Minibinder variants against anaerobic ribonucleoside-triphosphate reductase-activating protein

The target was the bacterial anaerobic ribonucleoside-triphosphate reductase-activating protein.

Target sequence: MHWLNIANIIEATEAEGPGLRFVIWVQGCLKRCKGCCNVDLLRIEPATLVTSGEIIQLLRQTAEKVRLEGVTFLGGEPMLQAEGLGDIAEAARHLGLSMMIFTGYKREEITESRFKGCNRLLNATDLLIDGEFEQHNIETKRNWVGSTNQRFHYLSNFYTSEIETRKLVVTNEWRISLQGDVVGNGLPFRIK

Starting binder sequence: NNDFYPMRFFYDGLPDGDYVMRFINSRGQIADVPVRLEDGEISVQLDREFIEDYDLRFSIRPAR

Modelled complex:
Amino acid sequence: MHWLNIANIIEATEAEGPGLRFVIWVQGCLKRCKGCCNVDLLRIEPATLVTSGEIIQLLRQTAEKVRLEGVTFLGGEPMLQAEGLGDIAEAARHLGLSMMIFTGYKREEITESRFKGCNRLLNATDLLIDGEFEQHNIETKRNWVGSTNQRFHYLSNFYTSEIETRKLVVTNEWRISLQGDVVGNGLPFRIK
Amino acid sequence: NNDFYPMRFFYDGLPDGDYVMRFINSRGQIADVPVRLEDGEISVQLDREFIEDYDLRFSIRPAR
């Protein structure tokens, strides 16, 4: 049971990896990627402090309501919070859900740097997408990545490279409230 | 091949029915797309060339 600094959770979205996914955006990143669409998530500051146990409870409740395929970790930098995310990843796998992580670090950096809890987290992970977004190297072929330097690492047999070019049902989702508030996820665009 | 941008919109409080969504891209080009809202959800697809730099404005109106 660990504390986590969470920027946002979407319990069910098809825009952040294969199938219907429970998605967590963490707050805080040590990198300053130019052109990052998650700029507000780069600051290392409190957003919503919750325990991994509270999120696991929410995940179990969601999994009872909808047929989730998996869980995706995004946001600032998931590896900075690998201990708490490891708790969630193991719970997700116990529920039969796939685990997908986006990281701004290269896989080699993660294993050499020994982020606290990273080995346990990666051992529970099916798909790791590594690499910083590079706005001068825009991706035009593969799903879910923004730039061509980013790499898919298949850490288990759950997925194969077929998913990189699979035709997607949706690339982005937008939620509009009665008050006119707009929240977007996936391959975002600027809203008016 | 990424010729299209499939999108999903969830509108709280709008009744199910027929609408038109207007999309305006960064170059000022306009696409008026007839859509159906069912259970608060609209699925719509735009050509990839219409969306270039993720600068897209949209609005919605009843079909009549």
């Amino acid at each position: 049971m660990h504390w986590l600094n969470i920027a946002n959770i979407i319990e069910a979205t098809e825009a952040e990896g294969p199938g219907l996914r429970f998605v967590i955006w963490v707050q805080g990143c040590l990198k300053r990627c130019k052109g990052c669409c998650n700029v507000d998530l780069l600051r290392i500051e409190p957003a919503t402090l919750v325990t991994s146990g509270e999120i696991i409870q929410l995940l179990r409740q969601t999994a009872e309501k909808v047929r989730l395929e998996g869980v995706t970790f995004l946001g600032g930098e998931p590896m900075l919070q690998a201990e708490g995310l490891g708790d969630i990843a193991e719970a997700a796998r116990h529920l039969g859900l796939s685990m997908m992580i986006f990281t701004g670090y290269k896989r080699e950096e993660i294993t050499e740097s020994r982020f606290k809890g990273c080995n346990r987290l990666l051992n529970a992970t099916d798909l790791l997408i590594d690499g910083e977004f590079e706005q001068h190297n825009i991706e035009t072929k593969r799903n879910w990545v923004g730039s061509t330097n980013q790499r898919f690492h298949y850490l288990s047999n759950f997925y194969t490279s077929e998913i990189e070019t699979r035709k997607l049902v949706v690339t982005n989702e937008w939620r509009i409230s009665l008050q006119g508030d707009v929240v977007g996820n996936g391959l975002p665009f600027r809203i008016k | 091949n990424n010729d299209f941008y499939p999108m999903r919109f969830f509108y709280d409080g709008l009744p199910d029915g027929d609408y038109v969504m207007r999309f305006i891209n960064s170059r000022g080009q306009i696409a008026d797309v007839p859509v159906r809202l069912e259970d608060g959800e609209i699925s719509v697809q735009l050509d990839r060339e219409f969306i270039e730099d993720y600068d897209l404005r949209f609005s919605i109106r009843p079909a009549r």

Every structure and binding outcome described here was computed rather than measured.

1. The first mutant carried R8→Y/R57→I. In the starting binder, R8 formed salt bridges with target E14 and E173, while R57 lay against target K192. Predicted binding was reduced, and the start remained the parent sequence. No reliable pose emerged; losing the charge pairs is a plausible cause, although the two mutations were not separated here.

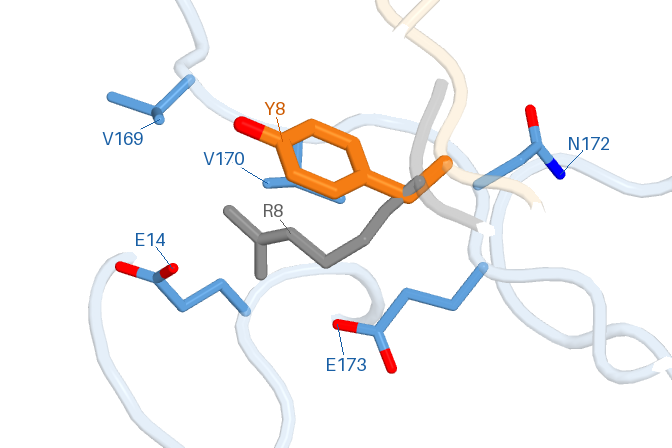
R8→Y near target E14, V170 and E173, with the old side chain gray, the new one orange and target residues blue. These views use one predicted model apiece and draw its polar contacts as dashes; the text follows the consensus of the predictions, so the two can differ.

2. F10→I/L56→F changed a first-strand residue that touched target E173 and R175 and a loop residue resting on target F189. Computed binding went up, and this became the parent sequence. I10 kept the R175 contact and its backbone hydrogen bonds, F56 reached target W174, F189 and I191, and binder I51 now met F189. The larger ring probably filled that hydrophobic patch better, but either mutation could have contributed.

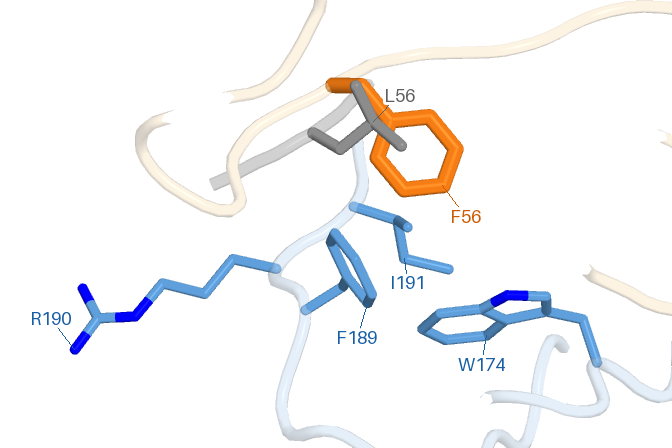
L56→F among target W174, F189, R190 and I191.

3. Next came F9→V/I10→L, at neighboring binder positions that contacted target W174 and R175, respectively. Predicted binding fell sharply, and the pair was dropped. The complex could not be modelled with confidence. Valine may have been too short to cover W174, though a cost from leucine cannot be excluded.

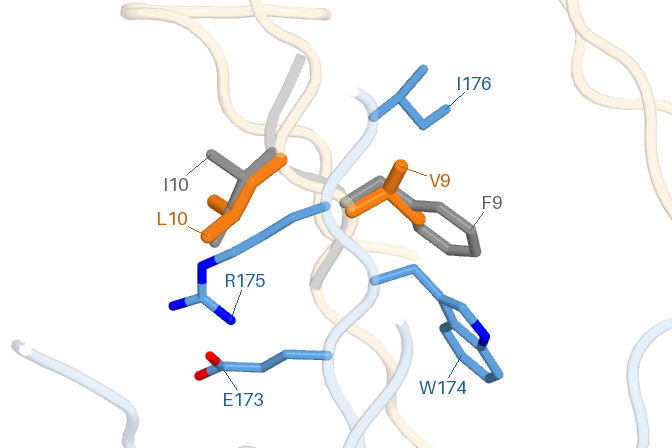
F9→V/I10→L opposite target E173, W174, R175 and I176.

4. The single mutation I51→L moved the branch point of a loop side chain that leaned on target F189. Predicted binding was greatly improved, making this the new parent sequence. L51 touched the same residue, so the contacts alone do not explain the gain; leucine may simply have fitted the ring more comfortably.

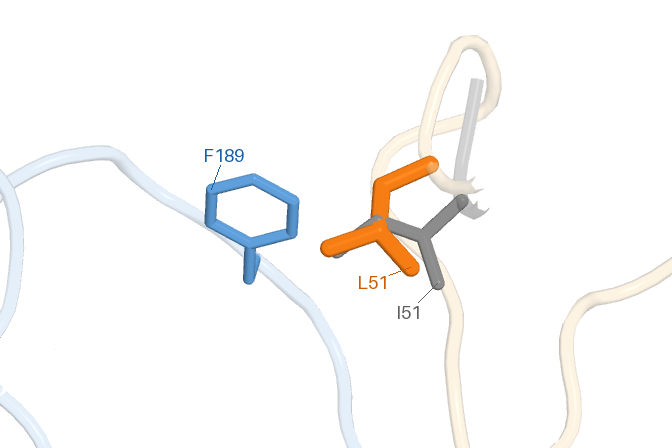
I51→L beside target F189.

5. G13→I added a side chain in the loop after the binder's first strand, where glycine only grazed target L178. Computed binding went down steeply, so G13 stayed. There was no trustworthy pose to inspect, but the loop may need glycine's backbone freedom or lack room for a branched residue.

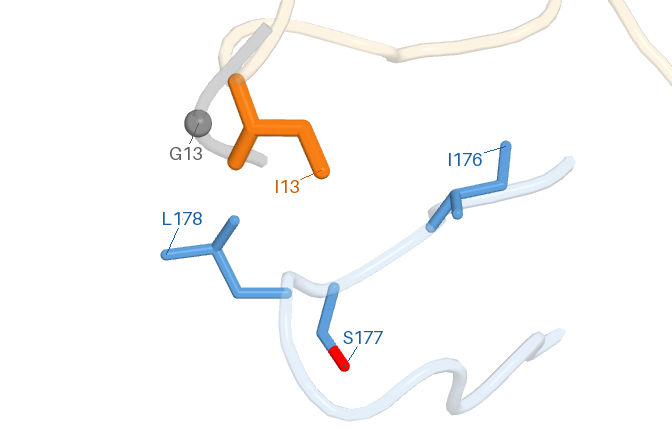
G13→I near target I176, S177 and L178.

6. Binder I10, which touched target R175 and hydrogen-bonded to the backbone of W174 and I176, was changed by I10→P. The result was a large reduction in predicted binding, and isoleucine was kept. The mutant had no dependable pose. Proline lacks an amide hydrogen, so it probably disrupted the pairing between binder and target strands.

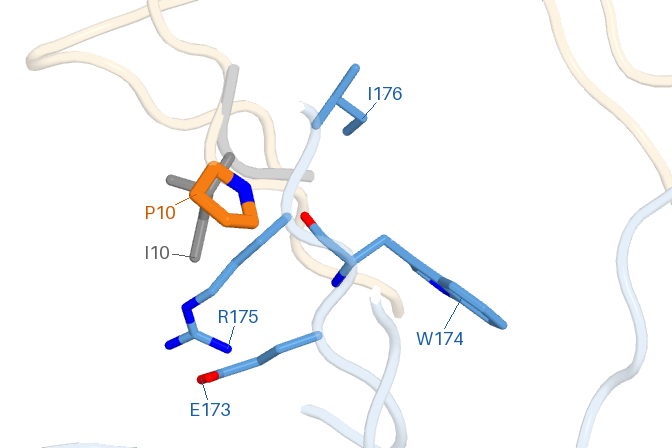
I10→P laid onto the parent sequence's pose, with target E173, W174, R175 and I176.

7. With F9→L, an aliphatic side chain replaced the ring that sat against target W174 and I176. Computed binding went down, and the parent sequence stood. L9 still reached both residues, which suggests that hydrophobic contact alone was not enough and that phenylalanine's size or flat face mattered.

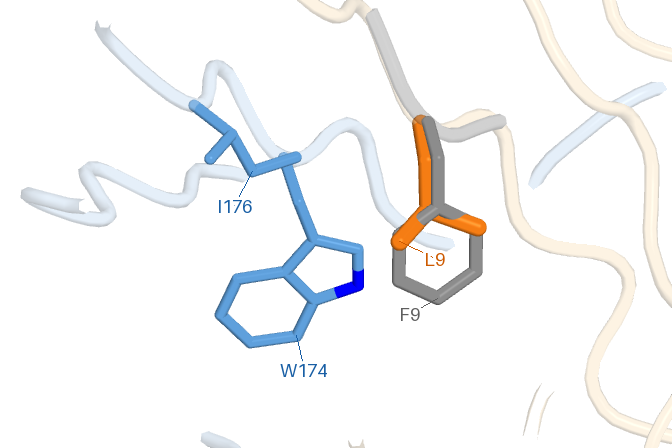
F9→L against target W174 and I176.

8. Y5→W enlarged an aromatic residue early in the first strand, where it contacted target L187 and F189. Predicted binding was essentially unchanged, and Y5 was retained. Tryptophan found the same two partners, so its extra surface apparently had little more to cover.

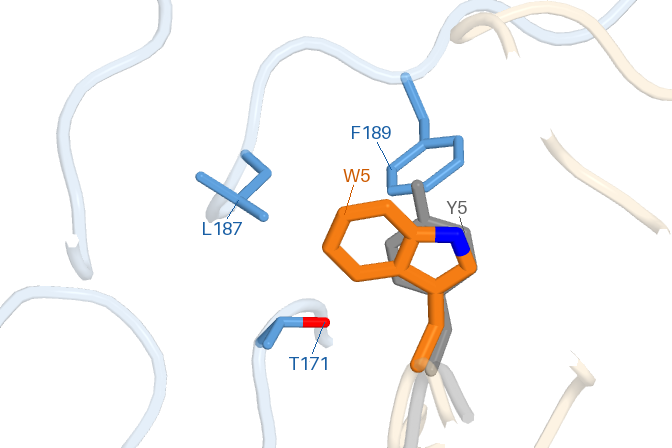
Y5→W with target T171, L187 and F189.

9. The mutant N2→Q/P6→I altered a loop residue with no consistent target contact and a strand proline lying along target V169, V170 and T171. Computed binding stayed about level, and neither mutation was carried forward. Q2 reached target K167 and L168, while I6 lost the packing against T171 and gained a backbone hydrogen bond to target N172. These contacts may have been worth little, or gains and losses may have cancelled.

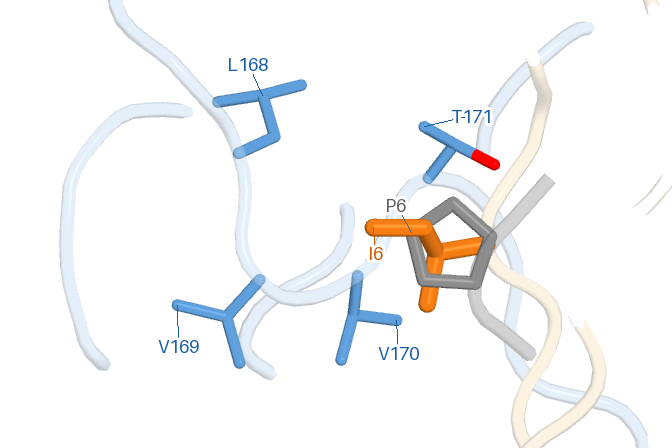
P6→I alongside target L168, V169, V170 and T171.

10. Y5→M/F56→V removed two binder rings, the first touching target L187 and F189, the second W174, F189 and I191. Predicted binding was strongly reduced, and both rings were kept. M5 now packed only against L187, and V56 only against F189. Thinner coverage of the hydrophobic patch was the likely cause, though the loss cannot be divided between the mutations.

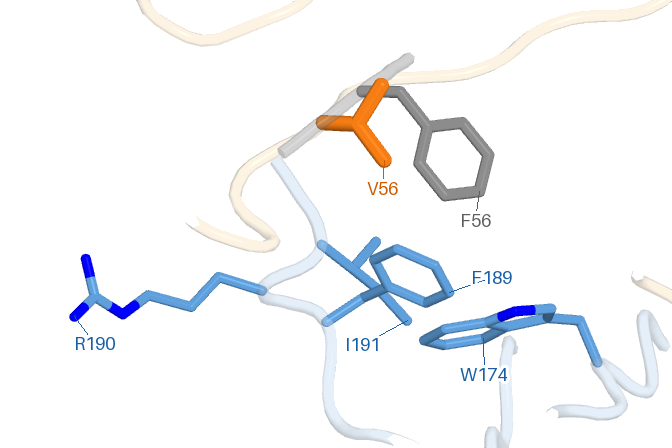
F56→V among target W174, F189, R190 and I191.

11. In Y54→P, proline replaced a loop tyrosine that rested on target F189 and made a backbone hydrogen bond with R190. Computed binding declined, leaving the parent sequence in place. That bond survived, but positions 54 and 7 both lost contact with F189, and binder F56 lost its backbone bond to target K192. Proline probably reshaped the loop as well as removing a ring.

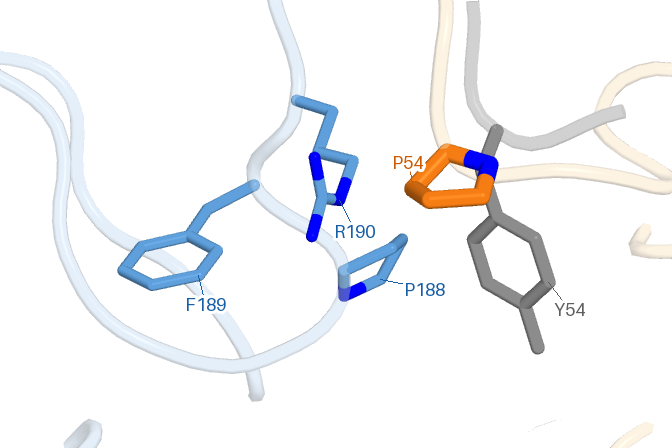
Y54→P next to target P188, F189 and R190.

12. F9→L/L51→M combined a mutation facing target W174 and I176 with one facing target F189. Predicted binding dropped a long way, and the mutant was set aside. Both new side chains kept their partners, although binder D12 no longer touched target S177. Since F9→L alone had cost less, the more flexible methionine probably added to the penalty.

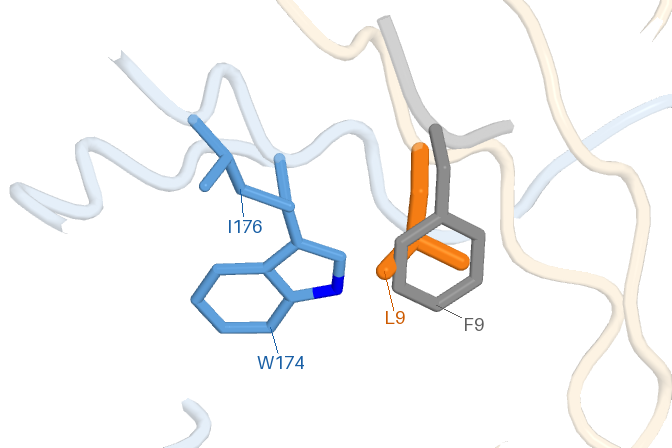
F9→L in the double mutant, with target W174 and I176.

13. R57→V put a short, neutral residue in the binder's fifth strand, where arginine lay against target K192. There was no appreciable change in computed binding, and R57 stayed. Valine preserved the contact, so the charge seemed dispensable. This also points toward R8→Y as the costlier mutation in the first mutant.

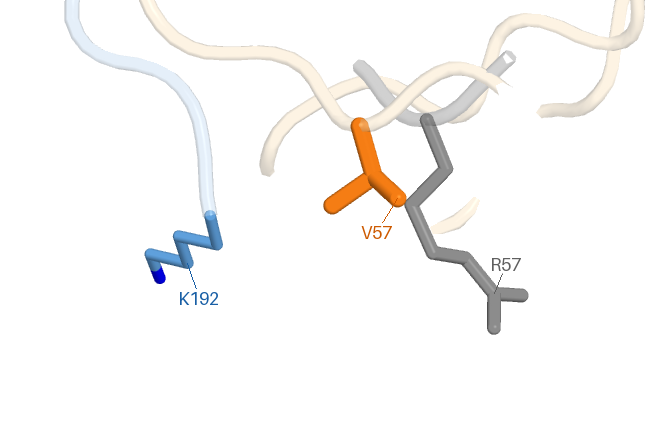
R57→V beside target K192.

14. M7→I introduced branching near the backbone at a strand position that contacted target N172, W174 and F189. Predicted binding was much reduced, and the mutation was discarded. I7 held only N172, suggesting that this position needed enough length to reach the two aromatic rings.

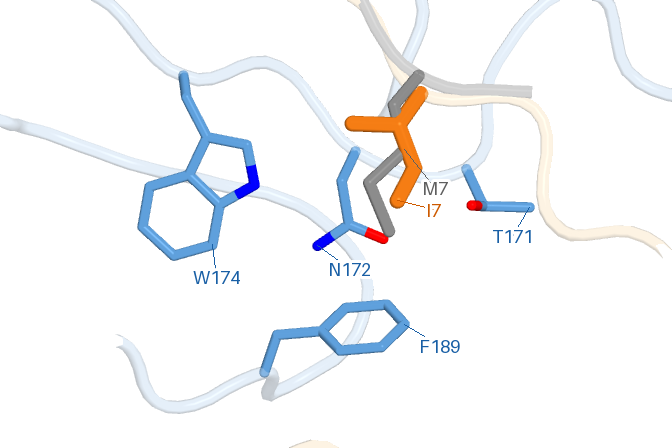
M7→I with target T171, N172, W174 and F189.

15. I42→V trimmed a residue in the binder's fourth strand that had no persistent contact with the target. Computed binding went up, and the mutant became the parent sequence. V42 made no steady contact either, but binder Y54 gained contacts with target I138 and P188 and a hydrogen bond to the E139 backbone. An indirect adjustment of the fold is possible, though the I138 and P188 contacts had also appeared without any benefit.

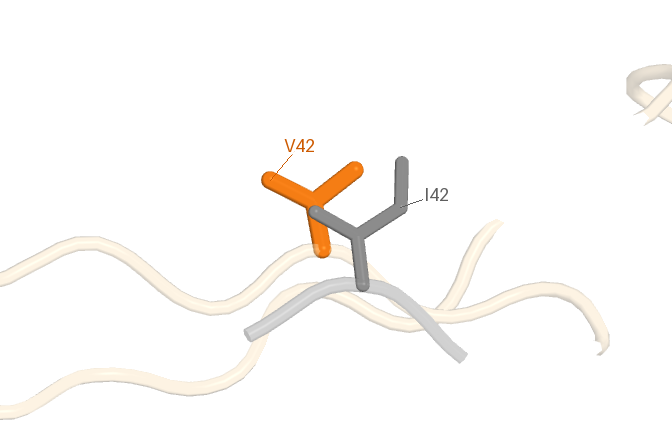
I42→V, with no target residue close enough to be drawn.

16. M7→W/D55→A replaced the methionine touching target N172, W174 and F189 and a loop aspartate that formed a salt bridge with target R190. Predicted binding was improved, and both mutations were kept. W7 retained methionine's partners and added a hydrogen bond to N172, whereas A55 only brushed F189 and R190. Binder D12 and F56 gained packing against target L178 and R190, respectively, and Y54 lost its bond to target E139. The indole plausibly suited this partly polar, partly aromatic site, but neither mutation was tested alone.

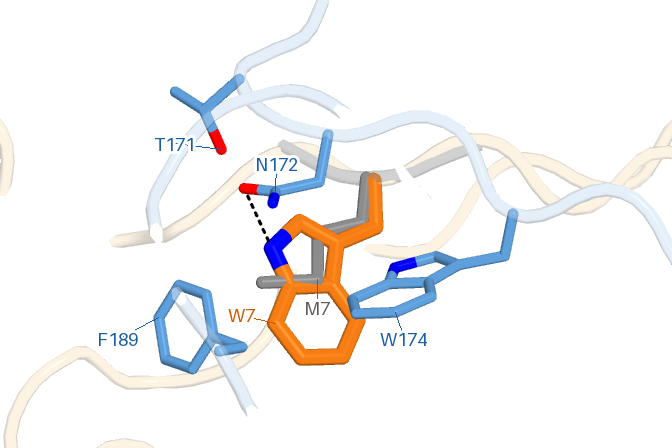
M7→W with target T171, N172, W174 and F189.

The best design overall carried M7→W/F10→I/I42→V/I51→L/D55→A/L56→F, with a confidently modelled interface and predicted binding far above that of the start.

Final binder sequence: NNDFYPWRFIYDGLPDGDYVMRFINSRGQIADVPVRLEDGEVSVQLDREFLEDYAFRFSIRPAR

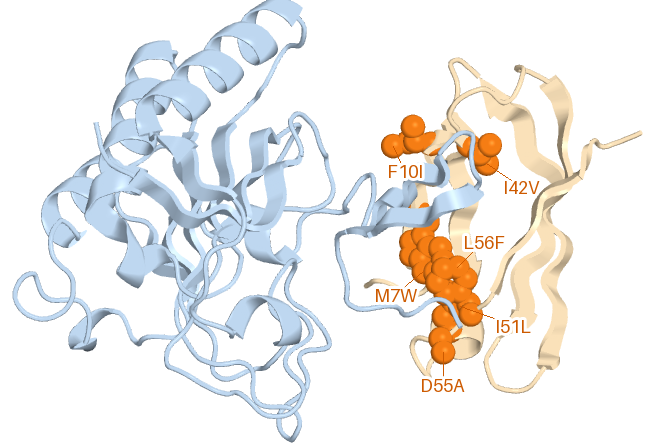
The final complex, with the target pale blue, the binder pale orange and side chains that differ from the start as orange spheres.

For this target, the predictions favor a binder whose residues 6 to 12 pair, backbone to backbone, with target T171 to I176, while a loop bonds to the backbone of R190 and K192. Over the target's hydrophobic patch of W174, I176, F189 and I191, they favor a long or large side chain at binder position 7, phenylalanine at 9, leucine at 51 and probably aromatic rings at 5, 54 and 56. Arginine at 8 appears to suit target E14 and E173, and valine is preferred to isoleucine at 42, whereas the charges at 55 and 57 seem optional. They argue against proline at 10 or 54, isoleucine in place of G13, and shorter side chains facing the target's aromatic rings.